Target, the co-chaperone DjlA N-terminal domain-containing protein from a Caldilineaceae bacterium: MTVHLRTPREAFAAVAWLVCSADKSGSSAEFRFLYEQVQELAIFQGCDRVEFQQLLGTTFSKLFQALPTGELTIPEDQVKSLIAEIRALLSPELQVEAYKMAEALAAVDTVCAVEATILARLRDGLAIDEARLMAL

Starting nanobody binder, numbered sequentially along its chain: QVQLVESGGGLVQAGGSLRLSCAASGSNFSMSIVGWYRQAPGKQRDFLAVIKREGGAYYADSVKGRFTISRDNAKNTAYLQMNSLKVEDTAVYYCAADFEGLPDRTYWGQGTQVTVSS

This is the structural model for those sequences.
Amino acid sequence: MTVHLRTPREAFAAVAWLVCSADKSGSSAEFRFLYEQVQELAIFQGCDRVEFQQLLGTTFSKLFQALPTGELTIPEDQVKSLIAEIRALLSPELQVEAYKMAEALAAVDTVCAVEATILARLRDGLAIDEARLMAL
Amino acid sequence: QVQLVESGGGLVQAGGSLRLSCAASGSNFSMSIVGWYRQAPGKQRDFLAVIKREGGAYYADSVKGRFTISRDNAKNTAYLQMNSLKVEDTAVYYCAADFEGLPDRTYWGQGTQVTVSS
Repeated sequence: MTVHLRTPREAFAAVAWLVCSADKSGSSAEFRFLYEQVQELAIFQGCDRVEFQQLLGTTFSKLFQALPTGELTIPEDQVKSLIAEIRALLSPELQVEAYKMAEALAAVDTVCAVEATILARLRDGLAIDEARLMAL
Repeated sequence: QVQLVESGGGLVQAGGSLRLSCAASGSNFSMSIVGWYRQAPGKQRDFLAVIKREGGAYYADSVKGRFTISRDNAKNTAYLQMNSLKVEDTAVYYCAADFEGLPDRTYWGQGTQVTVSS
């Protein structure tokens, strides 16, 4: 699947989408939590809560629109291609920060099996290992 | 077998409103994620809105601010409130849902026609 993400901010929103869409039960409170996780990153300087919510809404809309006809969630065979598009927009340091955001988002409610699978796919597709996580 | 049934479509003048319903029938299974799509003649099926079980909702840019997705989990029903309708909103509207306790696949309704006249 190719969504034509254009910015690091959109890449972060797409990472959030992968986790949020895996949890079909969640509520809208996730947007506020996400803002708190990323607001200190340089790429989000000058982005207030309203702008952040608009970013998520716009990016999530593009991703839902890009799903194959007849799907409400991303098919497993397209997760890898989306993560490759995300990785291409992020510096190595931002790849780690995006993964940390995904990890924190999944942990808000007890991590379900589908979320754990998405985290494993992100870890593989962004080449996240323990050394990179510990380097901060 | 599980079926989704859309209702509430019809003819409306531009600027008017309609409320579509999507009810699951023939099942004890609850809808998990529910979406609304539309397809105009000669066009691809377009995403409009999606709502998660506990109310997290997302909208296509083209309908944001005019359309509201909602659900009543006790009735196993989802809704699309459509306001400020335009001629360009003329299409067949479909609901789609995944279900708790069924294999991970999406079920689709048969569609309901919405026609917006000038």

All structures and binding changes here are computed predictions, not observations.

Q: How do the binder replacements Y58I and D104G alter the predicted interaction?

A: It is greatly diminished, and the model cannot place the variant reliably. In the parent (the best design so far), CDR2 residue Y58 lies against target F31, F60 and F64, while D104 in CDR3 forms a salt bridge with target K24. Losing the ring, the charge or both could be responsible.

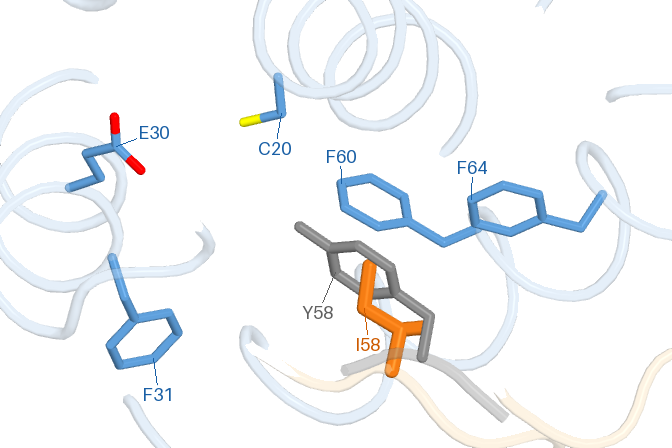
Y58I near target F31, F60 and F64, with the old side chain gray, the new one orange and target residues blue. In every panel, a dashed line is a polar contact in that particular model; only those that persist from model to model count as bonds in the text.

Q: What do G56D and D104F do to the modelled interaction?

A: They loosen it sharply, leaving no dependable pose. D104 again gives up the charge that pairs with target K24. Aspartate may also crowd CDR2 position 56, where glycine skims target G26, S27 and S28.

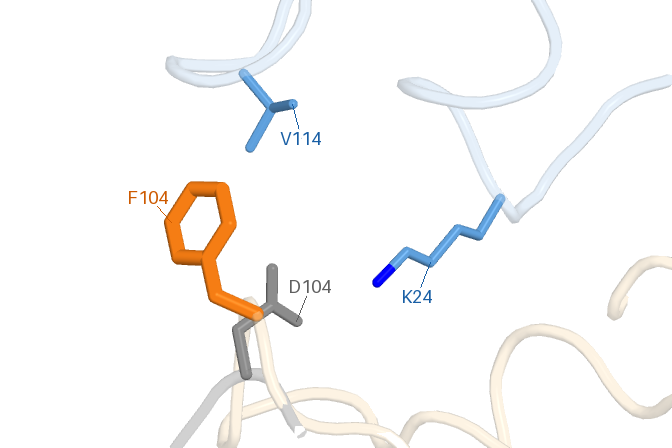
D104F with target K24 and V114.

Q: In which direction do K52Y and P103Q shift predicted affinity?

A: Steeply upward, and this variant becomes the parent. In CDR2, K52 formed a salt bridge with target E30 and hydrogen bonds to the backbone of target C20 and D23. Y52 instead rests against target C20, K24 and G26 and hydrogen-bonds to S21, suggesting that a ring with a polar tip suits this spot. CDR3 position 103 makes no lasting contact before or after, but the two replacements are not tested apart.

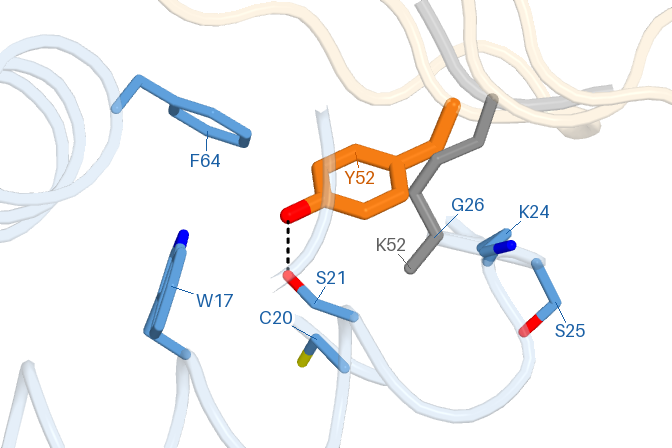
K52Y among target C20, S21, K24 and G26.

Q: Do Y58T and T106I compromise predicted binding relative to the parent?

A: Yes, they compromise it. Y58 spanned target F31, L56 and F60, whereas the small threonine reaches only F60. In CDR3, I106 still meets target L72 but lacks the hydroxyl with which T106 bonded to that residue's backbone. Binder Y52 also loses its bond to target S21.

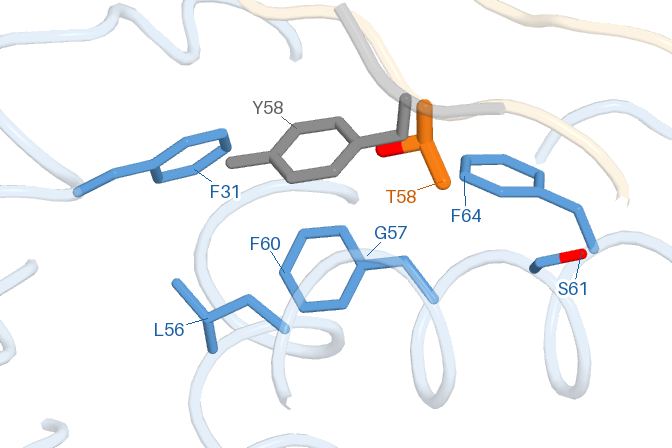
Y58T beside target F31, L56 and F60.

Q: How do I33Y and G55Y alter the computed interaction?

A: It is severely diminished, with no trustworthy pose. I33 in CDR1 fits against target K24, F64 and L72, and G55 in CDR2 grazes target S25 and G26. A tyrosine may be too bulky at either site.

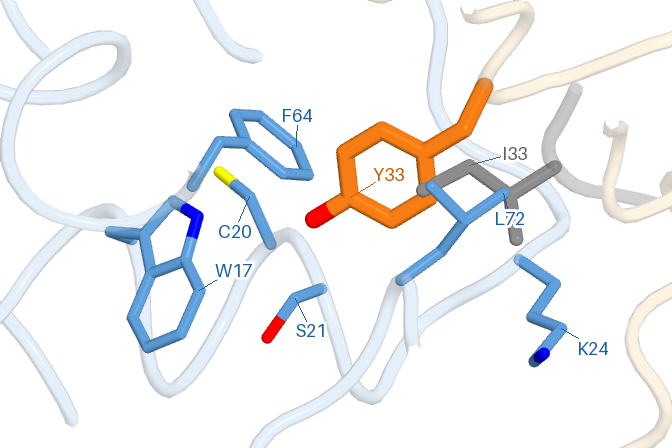
I33Y near target K24, F64 and L72.

Q: What do R53E and Y58E do to the predicted interaction?

A: They loosen it greatly, and the binding arrangement becomes uncertain. R53 in CDR2 lies along target K24 and S25 and bonds to the backbone of D23. Reversing its charge may repel that aspartate, while E58 would bring a charge to the target's greasy F31, L56 and F60 patch.

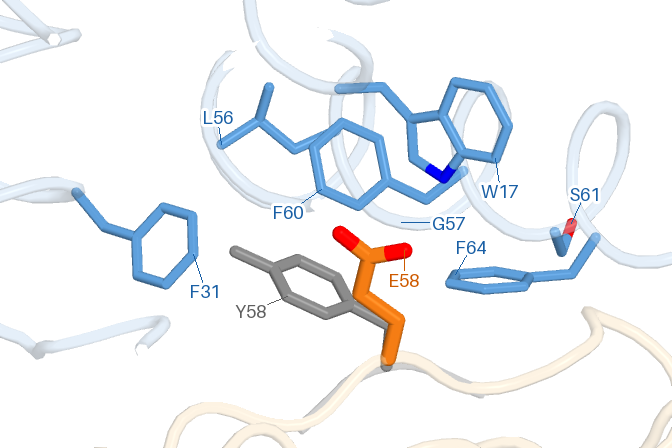
Y58E overlaid on the parent's pose, near target F31, L56 and F60.

Q: Which way do G35W and Y52W move expected affinity?

A: Far downward. CDR1 residue G35 hardly reached target L72, and W35 now presses on both L72 and F64. W52 contacts target W17, G26 and F31, giving up the tyrosine's hold on C20, S21 and K24. Binder I33 loses target K24 and F64, so the added bulk seems to displace useful contacts.

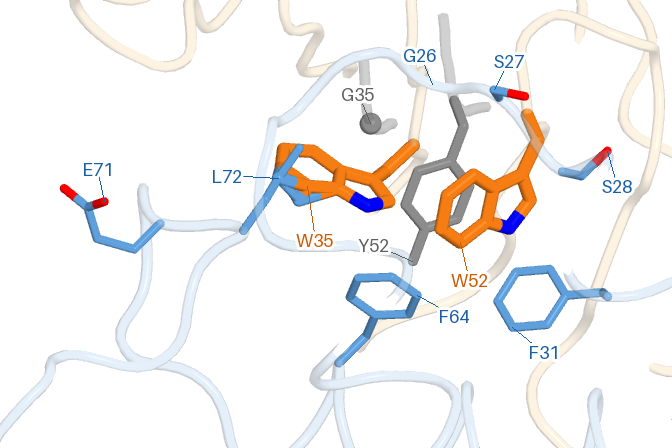
Y52W and G35W with target G26, F31, F64 and L72.

Q: Do Y52N and Y59F compromise modelled binding?

A: Yes, heavily, and no convincing pose emerges. Asparagine can form hydrogen bonds but cannot cover target C20, K24 and G26 as a ring does. Y59 in CDR2 only brushes target G57 and S61, though the loss of its hydroxyl may also matter.

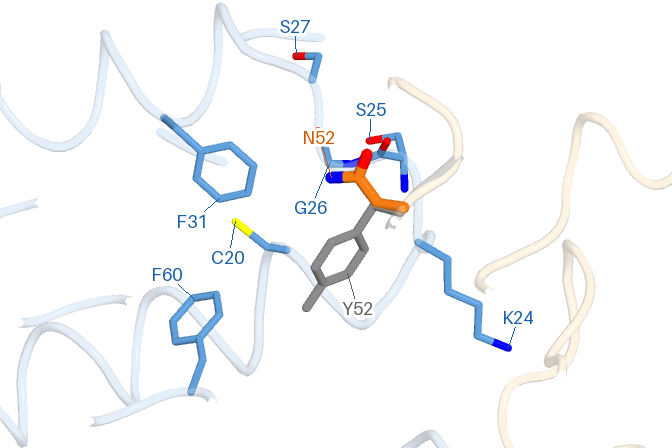
Y52N overlaid on the parent's pose, near target C20, K24 and G26.

Q: How do E54Q and G56S alter the predicted interaction?

A: It is enhanced, and both replacements carry forward. Q54 in CDR2 drops a negative charge while keeping the backbone hydrogen bond to target S25 and the packing against S25 and S27. S56 retains glycine's backbone bond to target G26 and adds packing and a side-chain hydrogen bond there. A small hydroxyl plausibly suits this loop's exposed backbone, although either replacement could contribute.

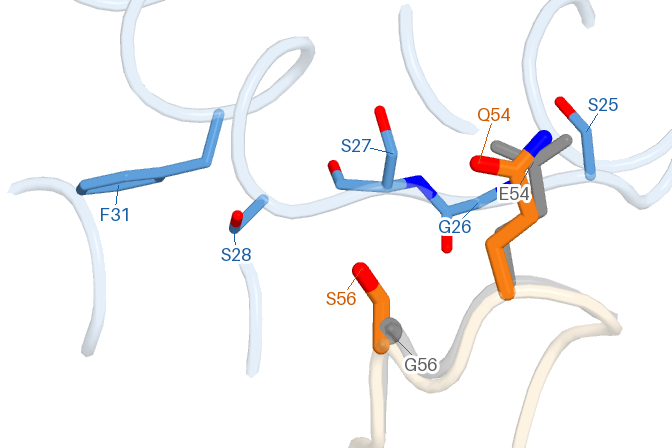
E54Q and G56S along target S25, G26 and S27.

Q: What do S32R and G55L do to the computed interaction?

A: They loosen it. CDR1 residue S32 rested on target K24, and R32 instead hydrogen-bonds to the backbone of target S21 and K24. L55 scarcely meets target G26, so its bulk adds little. Binder I33 loses target K24 and F64, which may outweigh the new bonds.

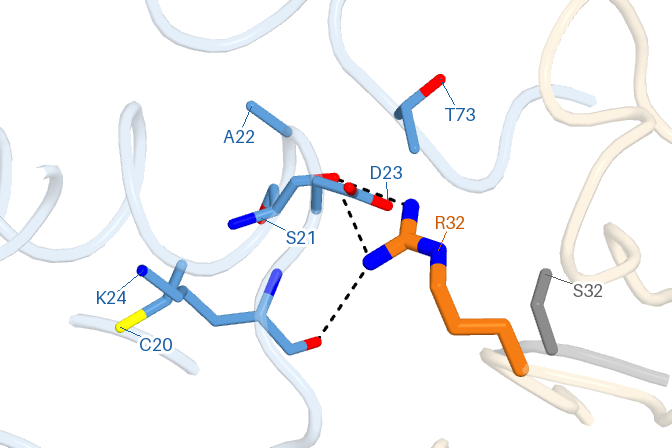
S32R with target S21 and K24.

Q: In which direction do I33E and Y59N shift predicted affinity?

A: Sharply downward. Of the isoleucine's target partners, K24, F64 and L72, E33 keeps only L72. Despite the nearby lysine, this site appears to prefer a nonpolar side chain. N59 also lacks the backbone hydrogen bond that Y59 made to target S61 in this parent.

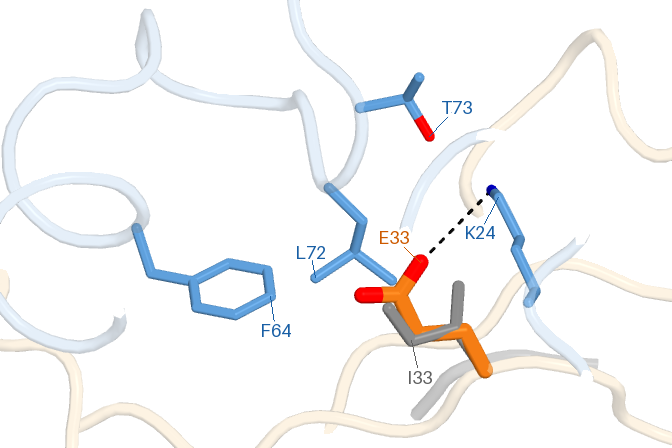
I33E near target K24, F64 and L72.

Q: Do I33L and Y58F compromise expected binding?

A: No, they improve it, making this the new parent. L33 keeps target K24 and L72 but lets go of F64. Y58 touched target L56 and F60 in the preceding parent, and F58 adds F31 and G57. A ring without a hydroxyl may settle better into this hydrophobic patch, but the gain belongs to the pair.

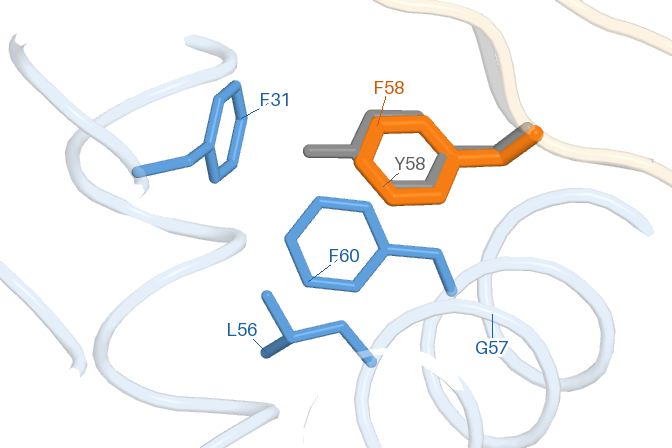
Y58F against target F31, L56, G57 and F60.

Q: How do V34A and Y59P alter the modelled interaction?

A: It is diminished. Alanine loses the faint contact that CDR1 residue V34 had with target L72. Proline has no backbone NH and restricts the chain, which may explain why position 59 no longer bonds to target S61. Framework F47 also loses its backbone bond to target Q65.

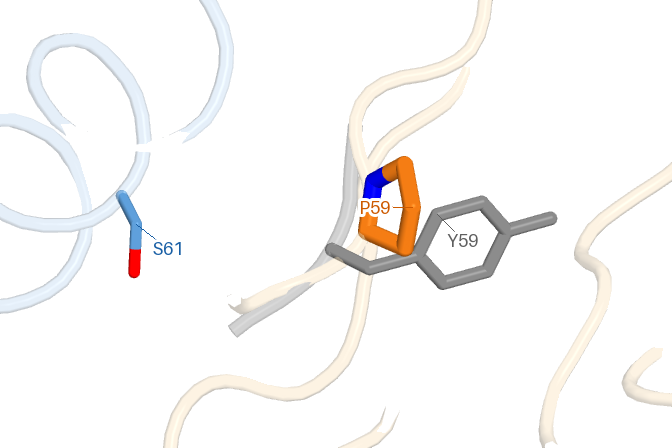
Y59P beside target S61.

Q: What do G35I and Y52T do to the predicted interaction?

A: They loosen it markedly, and the binder shifts position. I35 reaches target F64 and L72, where glycine left room. T52 touches only target F31, abandoning the tyrosine's contacts with C20, S21 and K24 through G26. As with W35, extra packing at position 35 accompanies a poorer result, but both variants also lack Y52.

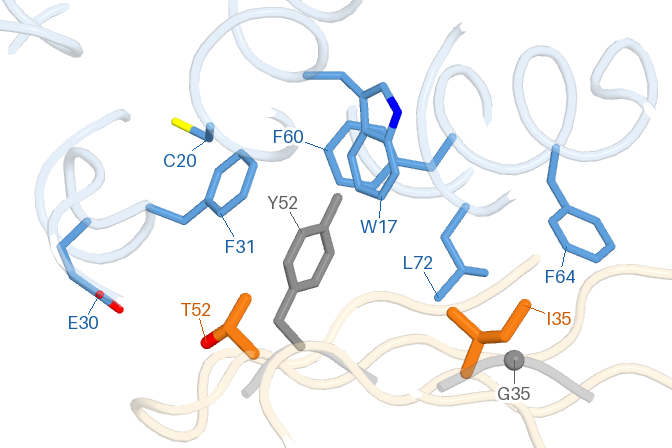
Y52T and G35I with target C20, F31, F64 and L72.

Q: Which way do V34W and Y52S move computed affinity?

A: Steeply downward, without a reliable pose. Serine keeps a hydroxyl but probably cannot reach target S21 as Y52 does. Position 34 usually points into a nanobody's core, where tryptophan could distort CDR1.

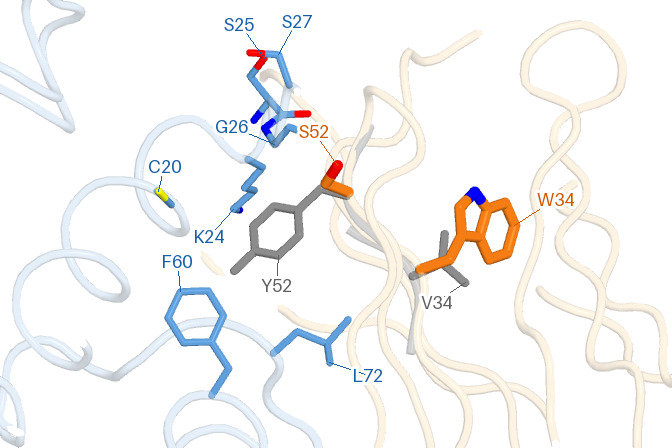
Y52S and V34W overlaid on the parent's pose, near target C20, K24, G26 and L72.

Q: Do V34P and R53K compromise predicted binding?

A: Yes, severely. R53 bonded to the backbone of target D23, K24 and S25, whereas K53 has the same charge yet only grazes S25. P34 loses valine's light touch on target L72, and neighboring L33 loses L72 too. Arginine's shape may matter, or proline may disturb the loops.

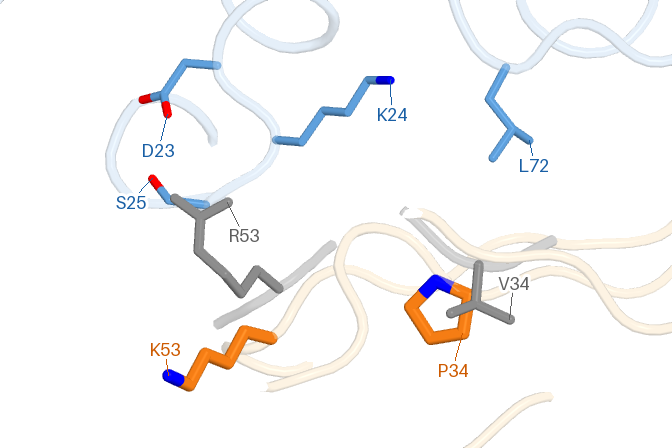
R53K and V34P with target D23, K24, S25 and L72.

Q: How do S32D and A96D alter the expected interaction?

A: It is greatly diminished, and the variant cannot be placed with confidence. S32 lies against target K24, and A96 in CDR3 against target L72. D32 might attract the lysine but is also near target D23, while D96 would probably bury a charge against leucine.

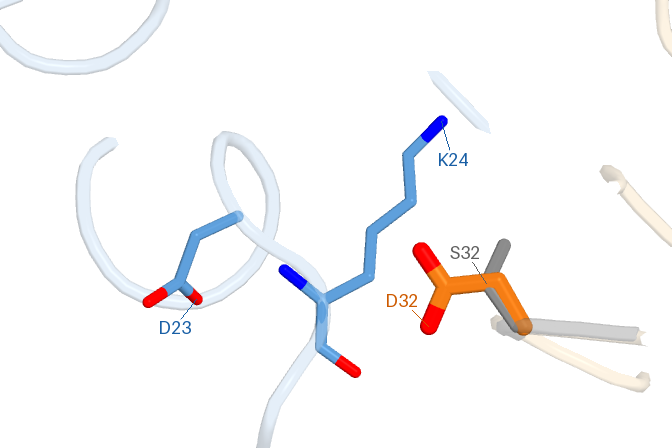
S32D overlaid on the parent's pose, near target D23 and K24.

The best design overall carries I33L, K52Y, E54Q, G56S, Y58F and P103Q. It is predicted to bind far better than the start, with a confidently modelled interface.

Final sequence: QVQLVESGGGLVQAGGSLRLSCAASGSNFSMSLVGWYRQAPGKQRDFLAVIYRQGSAFYADSVKGRFTISRDNAKNTAYLQMNSLKVEDTAVYYCAADFEGLQDRTYWGQGTQVTVSS

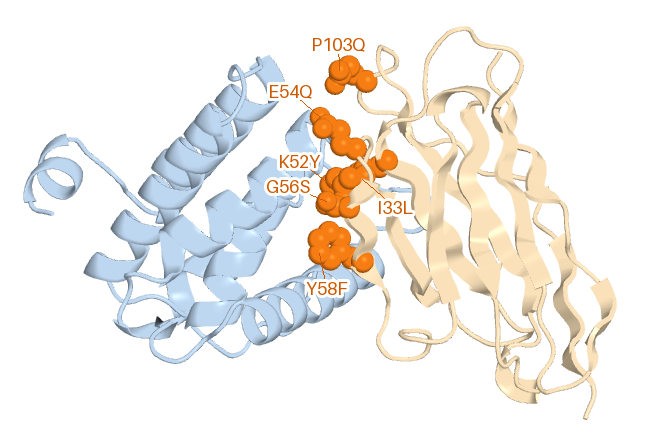
The final complex, with the target pale blue, the binder pale orange and side chains that differ from the start as orange spheres.

The predictions favor a binder whose CDR2 follows the target's K24 to S27 loop. That means tyrosine at 52 for packing and a hydrogen bond to target S21, arginine at 53, and neutral polar residues at 54 and 56. Binder D98 supplies a salt bridge to target K24.

On the target's helices, they favor phenylalanine at binder position 58 against F31, L56 and F60, with binder F47 and V50 covering F64. Around target L72, they favor an aliphatic residue at 33, along with binder Y37, A96 and the hydrogen-bonding T106.

Because replacements come in pairs, the cautions are inferences. The predictions argue against smaller residues or tryptophan at binder position 52, losing the ring at 58, charges at 33, 58 or 96, bulk at 35 or 55, and proline at 34 or 59. Binder S32, V34 and D104 also look safest unchanged.